Mutations in a helical minibinder against a Streptomyces STAS domain protein

The target is a STAS domain-containing protein from Streptomyces, possibly one domain of a longer chain. Its binding site is largely helical, with a hydrophobic patch bordered by charged and polar residues. The binder has 67 residues. Nothing here is measured: all structures and effects are predicted.

Target sequence: MGTRIALSPGGRAATLTVDSDIDDRARPGIESAAARLPFTVRYLTLDLARVDFVDSSLLHVLRTVDLSVSGRGGLLRVRGLRPQPSRLLTLAADLWPEARWQAYAATAGSN

Starting binder sequence: SEEEMDLYIELLQYAVKSGSSLENVRVALKRIKEKFKDEVKEIKKYLKDLFKDHEEYLKVLEEVFDN

Predicted starting complex, target first:
Amino acid sequence: MGTRIALSPGGRAATLTVDSDIDDRARPGIESAAARLPFTVRYLTLDLARVDFVDSSLLHVLRTVDLSVSGRGGLLRVRGLRPQPSRLLTLAADLWPEARWQAYAATAGSN
Amino acid sequence: SEEEMDLYIELLQYAVKSGSSLENVRVALKRIKEKFKDEVKEIKKYLKDLFKDHEEYLKVLEEVFDN
Repeated sequence: MGTRIALSPGGRAATLTVDSDIDDRARPGIESAAARLPFTVRYLTLDLARVDFVDSSLLHVLRTVDLSVSGRGGLLRVRGLRPQPSRLLTLAADLWPEARWQAYAATAGSN
Repeated sequence: SEEEMDLYIELLQYAVKSGSSLENVRVALKRIKEKFKDEVKEIKKYLKDLFKDHEEYLKVLEEVFDN
């Protein structure tokens, strides 16, 4: 209901779609869904197109999910940043340019 | 603006909970002080509470906000 999983044919790509605000209540469900992905998943998209509001939980989610996917040699990207989540990531990237916040913000604007 | 200050507070909250380096916290604190000069006293009080269990972050807060 709040987090949905779609797998590609062959299971090498997946999309996690979040359909709620991202706060402490939503964080465990998102991280659990990512943890349950088949080990074959190498390309994960976190789809935030329906997320209007986030707090620091978005940063925790991104770190945890990215560590999991990167640990198996995969890539995480973000799709569909609305204005408020985009501003949080943009400010994070400005403060801490060596972290991956810029990468998430840049790829979210891709088709 | 007040929305921008809220976002910086969220970034500091992330830094505390993730155990960020003192330098990362210092950068954020300097940016907040620069951008919100008119609210420095109120912001410092909030940040003292946020950092209350983190003595090293409290030390950096005092260094950046000048006593």

The patch includes target Leu59, Leu88, Leu91, Ala92, Leu95, Trp96 and Trp101, with Asp55, Ser56, His60, Arg87, Asp94 and Glu98 around it. The binder meets it with helices 1 and 2. Mutations are always in the binder, and the residues they contact are the target's. Each mutant is built on and compared with the working design, the best so far, which is initially the starting binder.

Mutant 1 is p.Tyr8Val/p.Glu10Lys, in helix 1. Tyr8 rests against target Leu91 and Leu95, while Glu10 lies near Asp55 and hydrogen-bonds to the Ser56 backbone. There is reason to expect that the pair makes binding much weaker. No reliable complex emerges. Valine may cover the leucines poorly and is less suited to a helix, but the lysine could also be responsible.

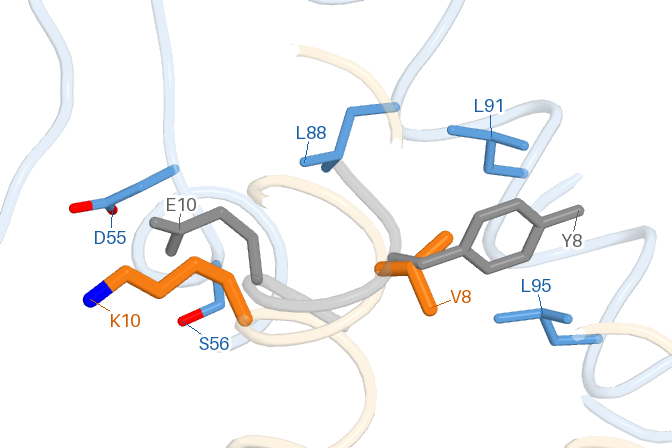
Mutations p.Tyr8Val/p.Glu10Lys near target Asp55, Ser56, Leu91 and Leu95, with old side chains gray, new ones orange and target residues blue. In every panel, a dashed line is a polar contact in that particular model; the text counts only contacts that most of the models share.

Mutant 2 is p.Lys17His/p.Ser18Trp, late in helix 1. Lys17 only grazes target Asp24 and His60, and Ser18 grazes His60 and Arg63. Predicted affinity falls sharply, and the binder's placement becomes uncertain. Such light contacts explain little, though tryptophan may be too bulky for this polar edge.

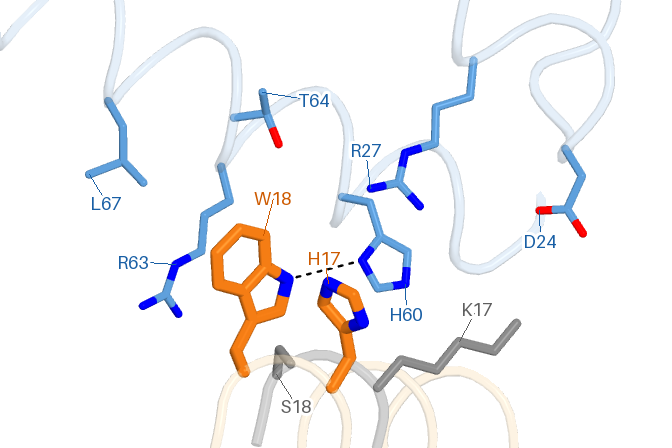
Mutations p.Lys17His/p.Ser18Trp near target Asp24, His60 and Arg63.

Mutant 3 is p.Glu4Thr/p.Glu10Gln/p.Ala28Ser/p.Arg31Lys. In helix 1, Glu4 brushes target Leu91 and Glu10 faces Asp55. In helix 2, Ala28 brushes Leu95 and Trp96, while Arg31 contacts Leu95 and forms a salt bridge with Asp94. Modelling suggests better binding, and this becomes the working design.

Thr4 now hydrogen-bonds to target Arg87, and Gln10 keeps the Ser56 bond without placing a negative charge beside Asp55. Ser28 meets Leu95 and hydrogen-bonds to Trp96, while Lys31 bonds to the backbone of Asp94 and Leu95. Binder Lys35 takes over the Asp94 salt bridge, Ile32 reaches Leu95, and Tyr14 gains contact with Trp96 as Ala15 and Asn24 lose it. Less repulsion and new hydrogen bonds plausibly help, although no single mutation can be credited.

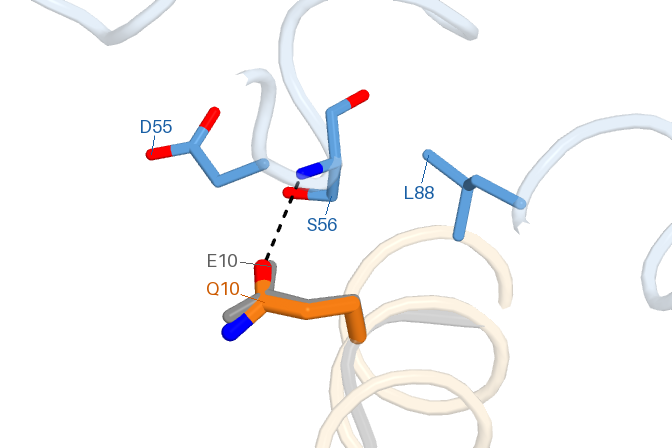
Mutation p.Glu10Gln near target Asp55, Ser56 and Leu88.

Mutant 4 is p.Thr4Ile/p.Tyr8Phe/p.Gln10Met/p.Ser28Glu. Thr4, Gln10 and Ser28 hydrogen-bond to target Arg87, Ser56 and Trp96, respectively, and Tyr8 covers Leu91 and Leu95. The combination is predicted to be highly unfavorable for binding, with no dependable docking arrangement. It may sacrifice all three bonds while bringing an acid toward Asp94 and Glu98.

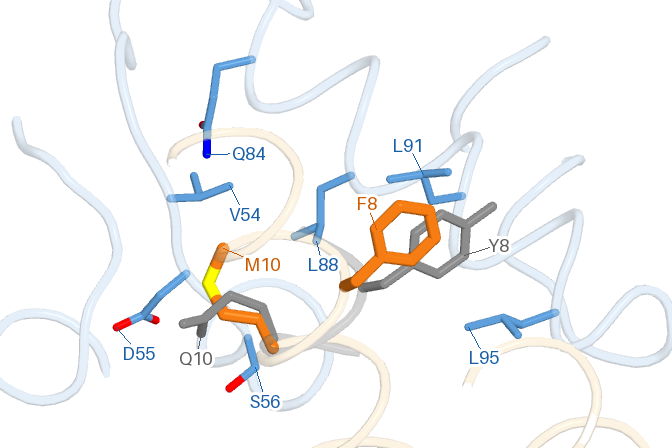
Mutations p.Tyr8Phe/p.Gln10Met near target Asp55, Ser56, Leu91 and Leu95.

Mutant 5 is p.Gln10Glu/p.Tyr14Phe. Gln10 adjoins target Asp55 and Ser56, and Tyr14 lies among Leu59, His60, Trp96 and Trp101. There is reason to expect weaker binding. Phe14 keeps all four partners, and binder Lys17 and Ser18 even gain a salt bridge to target Asp24 and a hydrogen bond to Arg63. The likelier cost is renewed repulsion between Glu10 and Asp55.

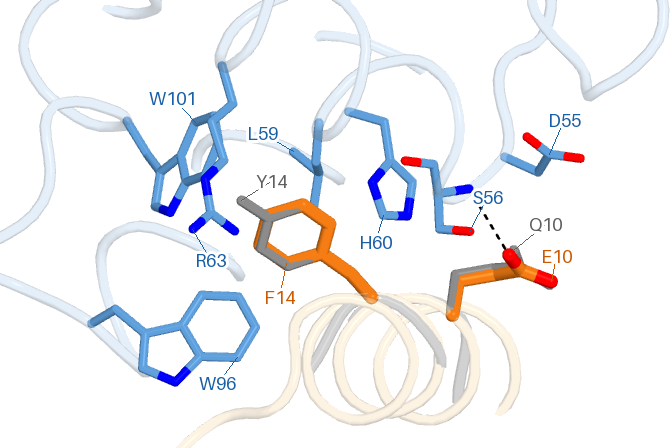
Mutations p.Gln10Glu/p.Tyr14Phe near target Asp55, Leu59, His60, Trp96 and Trp101.

Mutant 6 is p.Glu2Lys/p.Ser20Met. Neither Glu2, early in helix 1, nor Ser20, in the following loop, touches the target consistently. Predicted affinity improves, and both mutations are carried forward. Met20 settles against target Trp96, where a flexible, nonpolar side chain can cover the indole ring. This may explain the gain, although Lys2, still without a steady partner, could act through overall charge.

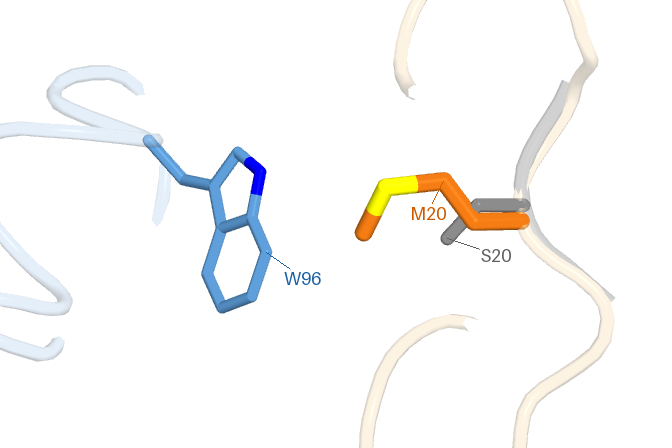
Mutation p.Ser20Met beside target Trp96.

Mutant 7 is p.Leu11Phe/p.Met20Ala. Leu11, in helix 1, nestles among target Leu88, Leu91, Ala92, Leu95 and Trp96, and Met20 also contacts Trp96. Modelling suggests far poorer binding. Phe11 trades Leu88 for Leu59, while Ala20 still reaches Trp96. Binder Asn24 gains contact with Trp96, but Tyr14 loses it and the Thr4 bond to Arg87 disappears. The larger ring probably shifts helix 1, and alanine's smaller surface may add to the loss.

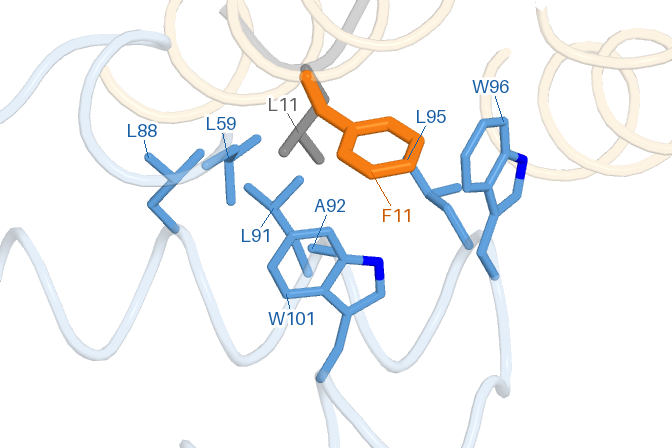
Mutation p.Leu11Phe among target Leu59, Leu88, Leu91, Ala92, Leu95 and Trp96.

Mutant 8 is p.Tyr8Asp/p.Ile32Pro. Tyr8 and, from helix 2, Ile32 both lean on target Leu95, with Tyr8 also meeting Leu91. The pair is computed to be very unfavorable for binding and yields no trustworthy complex. Aspartate would put a charge against leucines, and proline probably disrupts helix 2.

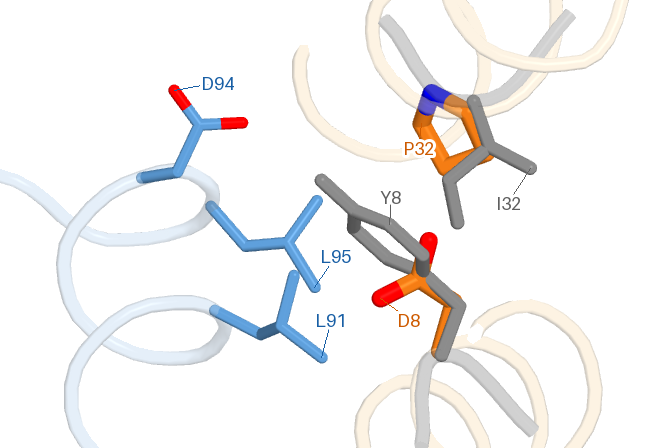
Mutations p.Tyr8Asp/p.Ile32Pro near target Leu91, Asp94 and Leu95.

Mutant 9 is p.Asn24Lys/p.Phe36Met, in helix 2. Neither original residue has a lasting target contact in the working design. There is reason to expect stronger binding, and this mutant becomes the working design. Lys24 forms a salt bridge with target Glu98, a plausible source of the gain. Met36 has no steady partner, but an effect on the binder's own fold remains possible.

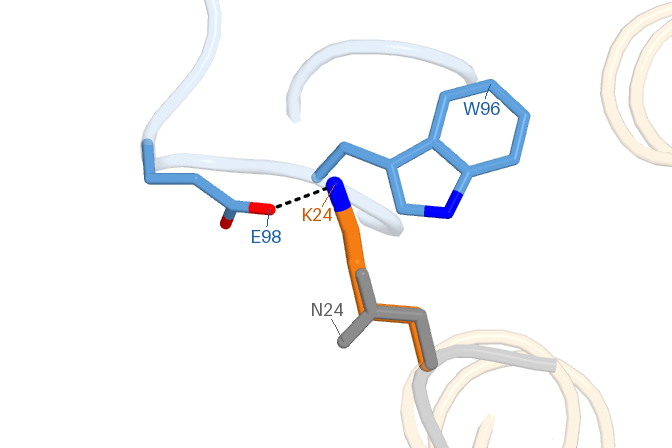
Mutation p.Asn24Lys near target Trp96 and Glu98.

Mutant 10 is p.Tyr14Phe/p.Ser28Ala. Tyr14 contacts target Leu59, His60, Trp96 and Trp101, while Ser28 touches Leu95 and hydrogen-bonds to Trp96. Predicted affinity is roughly maintained, and the working design stays. Phe14 loses Trp96, but binder Ala15 and Ala28 now lie against it. Lys24 exchanges its Glu98 salt bridge for a backbone hydrogen bond with Trp96, and Lys31 loses its bond to Leu95. These changes seem to balance. Neither hydroxyl appears essential, which further implicates Glu10 in mutant 5.

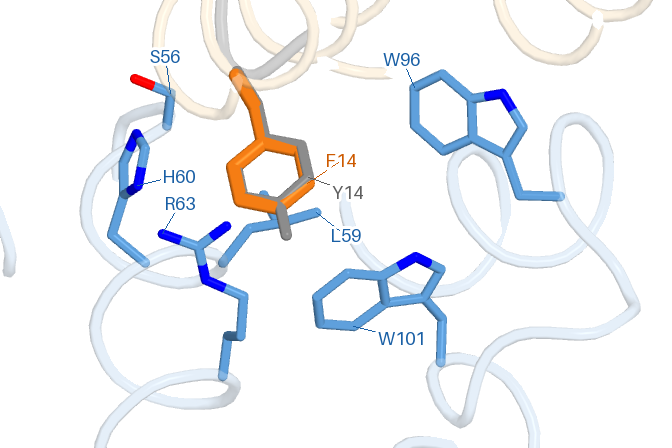
Mutation p.Tyr14Phe near target Leu59, His60, Trp96 and Trp101.

Mutant 11 is p.Gln10Leu/p.Ile32Val. Gln10 touches target Asp55 and bonds to Ser56, and Ile32 contacts Leu95. Modelling suggests essentially unchanged binding, so neither mutation is kept. Leu10 gives up the hydrogen bond but reaches Leu88, and binder Gln13 bonds to Ser56 instead. Val32 retains Leu95, although Lys35 loses its salt bridge with Asp94. Position 10 apparently accepts a nonpolar residue.

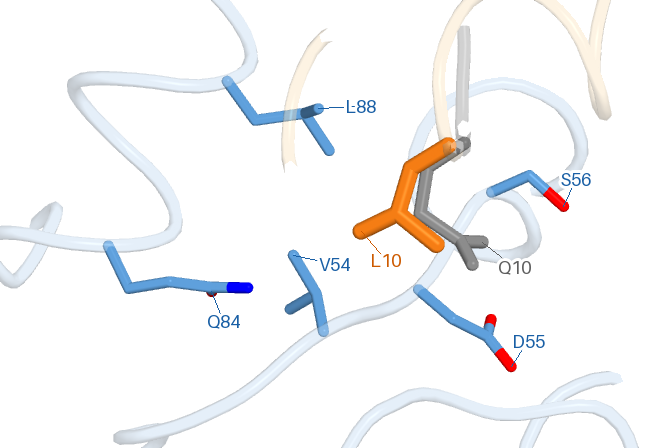
Mutation p.Gln10Leu near target Asp55, Ser56 and Leu88.

Mutant 12 is p.Thr4Val/p.Leu11Arg/p.Gln13Arg/p.Lys31Arg. Thr4 bonds to target Arg87, Leu11 fills the hydrophobic patch, Gln13 skims Ser56, and Lys31 bonds to the backbone of Asp94 and Leu95. The set is predicted to be strongly unfavorable for binding, leaving the binder without a settled position. Burying the charge of Arg11 among leucines is the leading suspect.

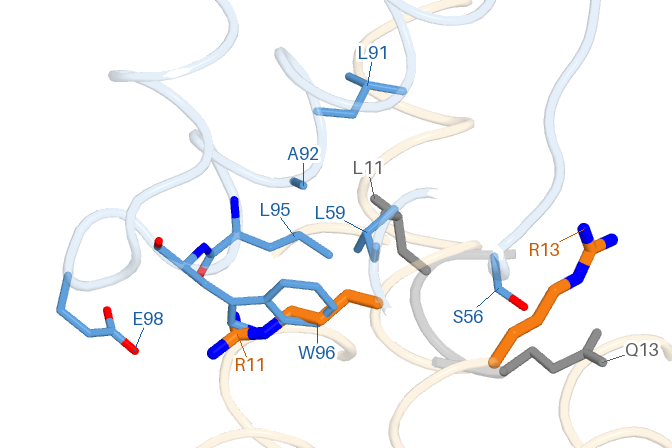
Mutations p.Leu11Arg/p.Gln13Arg, overlaid on the working design's pose, near target Ser56, Leu91, Leu95 and Trp96.

Mutant 13 is p.Gln10His/p.Met20Trp. Gln10 sits by target Asp55 and Ser56, and Met20 covers Trp96. Binding is expected to be neither stronger nor weaker, and the working design stays. His10 keeps only Asp55, and Trp20 maintains the Trp96 contact. Binder Glu3 gains a salt bridge with Arg87 and Gln13 meets Ser56, perhaps offsetting the lost links from Lys24 to Glu98 and Lys31 to Asp94.

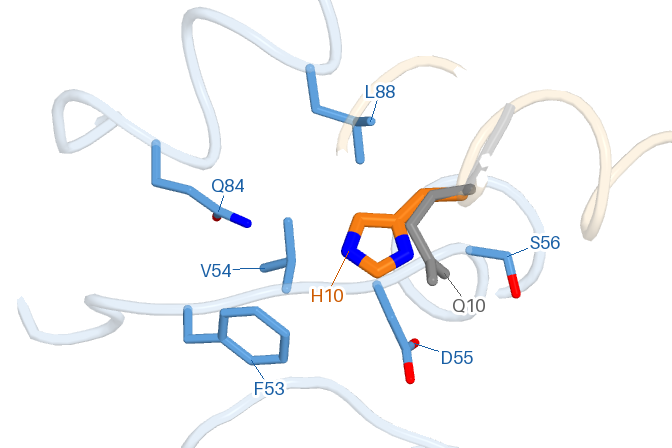
Mutation p.Gln10His near target Asp55, Ser56 and Leu88.

Mutant 14 is p.Leu11Phe/p.Tyr14Leu. Leu11 spans target Leu88 to Trp96, and Tyr14, one helical turn away, contacts Leu59, His60 and both tryptophans. Computed affinity worsens greatly, and no convincing complex forms. Both replacements are hydrophobic, so shape is the probable problem: Phe11 adds bulk while Leu14 removes a flat ring.

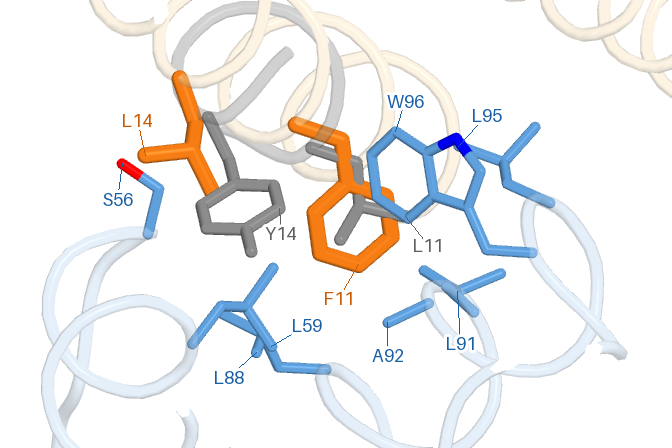
Mutations p.Leu11Phe/p.Tyr14Leu near target Leu59, Leu88, Leu91, Leu95 and Trp96.

Mutant 15 is p.Leu11Ala/p.Tyr14Leu/p.Lys24Arg/p.Lys31Glu. Leu11 and Tyr14 cover the patch, Lys24 pairs with target Glu98, and Lys31 bonds to the backbone of Asp94 and Leu95. Modelling suggests much poorer binding, with the docking unresolved. Ala11 probably leaves a cavity, and Glu31 cannot donate lysine's hydrogen bonds and may repel Asp94.

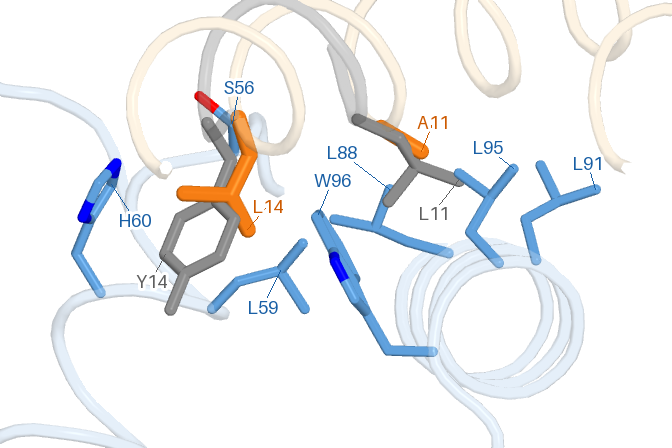
Mutations p.Leu11Ala/p.Tyr14Leu near target Leu59, His60, Leu88, Leu95 and Trp96.

Mutant 16 is p.Leu11Pro/p.Tyr14Thr/p.Lys17Tyr/p.Lys31Arg. Leu11 and Tyr14 share target Trp96, Lys17 lightly contacts Asp24 and His60, and Lys31 meets Asp94 and Leu95. The combination is predicted to be very unfavorable for binding and gives no reliable placement. Proline likely distorts helix 1, and threonine offers far less surface than tyrosine.

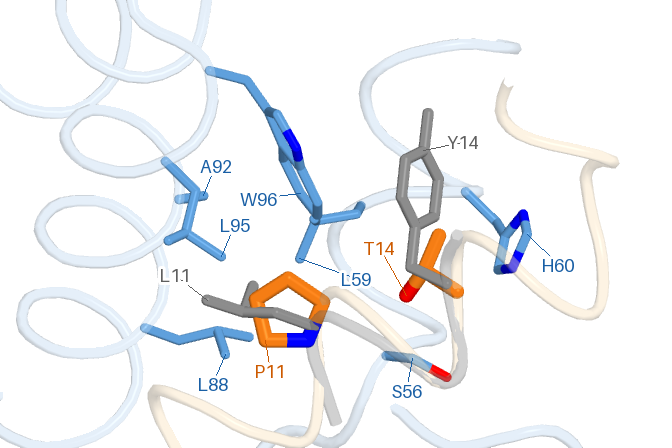
Mutations p.Leu11Pro/p.Tyr14Thr, overlaid on the working design's pose, near target Leu59, His60, Leu95 and Trp96.

Mutant 17 is p.Leu11His/p.Tyr14Ile. The original pair covers the target's leucines and tryptophans. There is reason to expect much weaker binding, and the bound arrangement is uncertain. Histidine would bring polar atoms into a nonpolar hollow, while branched isoleucine probably cannot reproduce the ring's fit.

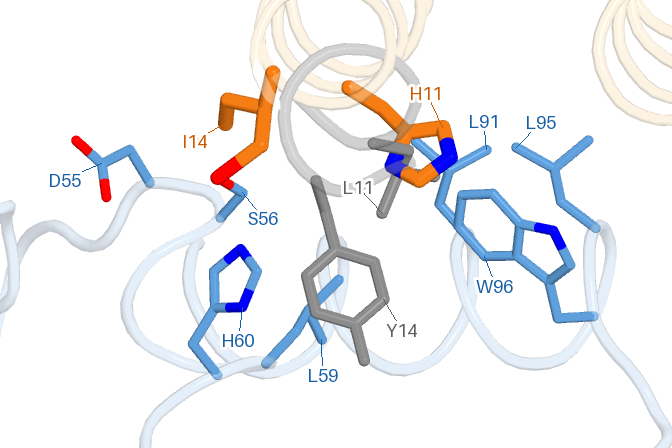
Mutations p.Leu11His/p.Tyr14Ile near target Leu59, His60, Leu91, Leu95 and Trp96.

Mutant 18 is p.Gln10Lys/p.Leu11Asn/p.Tyr14Arg/p.Lys35Phe. Gln10 bonds to target Ser56, Leu11 and Tyr14 occupy the patch, and Lys35, in helix 2, pairs with Asp94. Predicted affinity drops steeply, with no credible complex. Polar residues at 11 and 14 likely undo the hydrophobic core of the interface, and Phe35 cannot form a salt bridge.

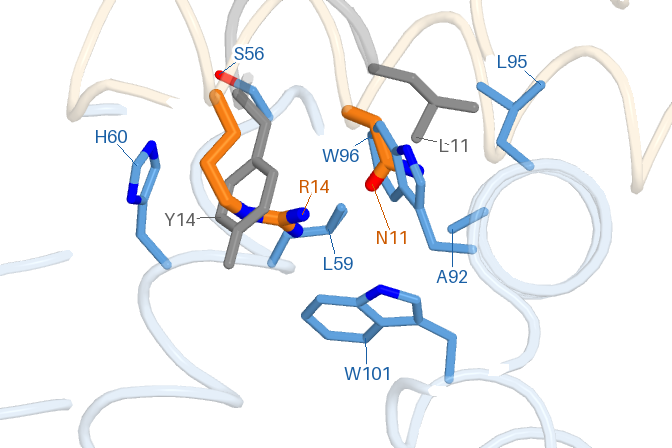
Mutations p.Leu11Asn/p.Tyr14Arg, overlaid on the working design's pose, near target Leu59, His60, Leu95, Trp96 and Trp101.

Mutant 19 is p.Gln10Glu/p.Met20Glu. Gln10 adjoins target Asp55 and Ser56, and Met20 lies on Trp96. Modelling suggests poorer binding. Glu10 keeps the Ser56 bond but again sets like charges together, and Glu20 has no stable contact. Repulsion from Asp55 and reduced cover for Trp96 probably both contribute.

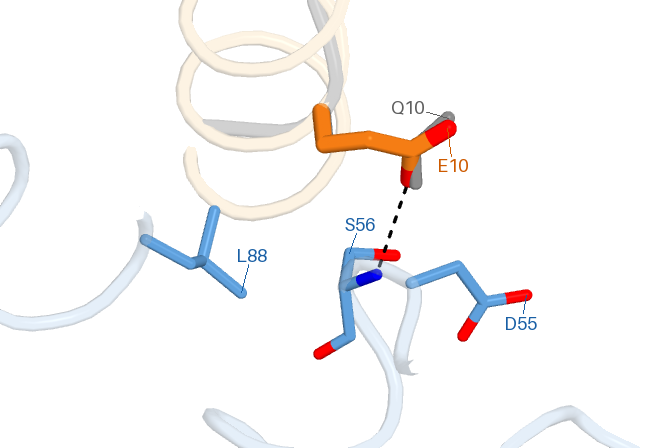
Mutation p.Gln10Glu near target Asp55, Ser56 and Leu88.

The best design overall is mutant 9, which includes the mutations of mutants 3 and 6. Its interface is modelled with confidence, and its predicted binding is far better than that of the starting binder.

Final binder sequence: SKETMDLYIQLLQYAVKSGMSLEKVRVSLKKIKEKMKDEVKEIKKYLKDLFKDHEEYLKVLEEVFDN

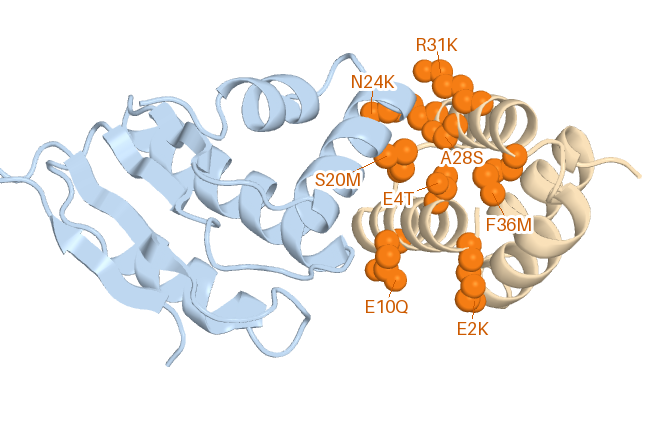
The whole final complex, with the target pale blue, the binder pale orange and side chains that differ from the start as orange spheres.

The predictions favor a binder whose first helix fits the target's hydrophobic patch closely. Binder Leu11 is central, with an aromatic ring at 14, either tyrosine or phenylalanine, against target Leu59, His60 and Trp101. Binder Leu7, unchanged throughout, contacts Gln84, Arg87, Leu88 and Leu91, and Tyr8 covers Leu91 and Leu95. Every mutant replacing Leu11 or Tyr8, or removing the ring at 14, fares much worse, although each carries other mutations too.

Around this core, the predictions favor an uncharged residue at binder position 10 beside target Asp55, methionine or tryptophan at 20 against Trp96, and isoleucine or valine at 32 against Leu95. Small residues suit position 28, and Thr4 supplies a hydrogen bond to Arg87. Lysines at 24, 31 and 35 complement the target's edge at Glu98, Asp94 and the Leu95 backbone, though individual links can be traded for others. The changes to avoid, on these predictions, are acids at 10 or facing that acidic edge, polar or charged residues in the core, a change of size at 11, proline in either helix and possibly bulk at 18.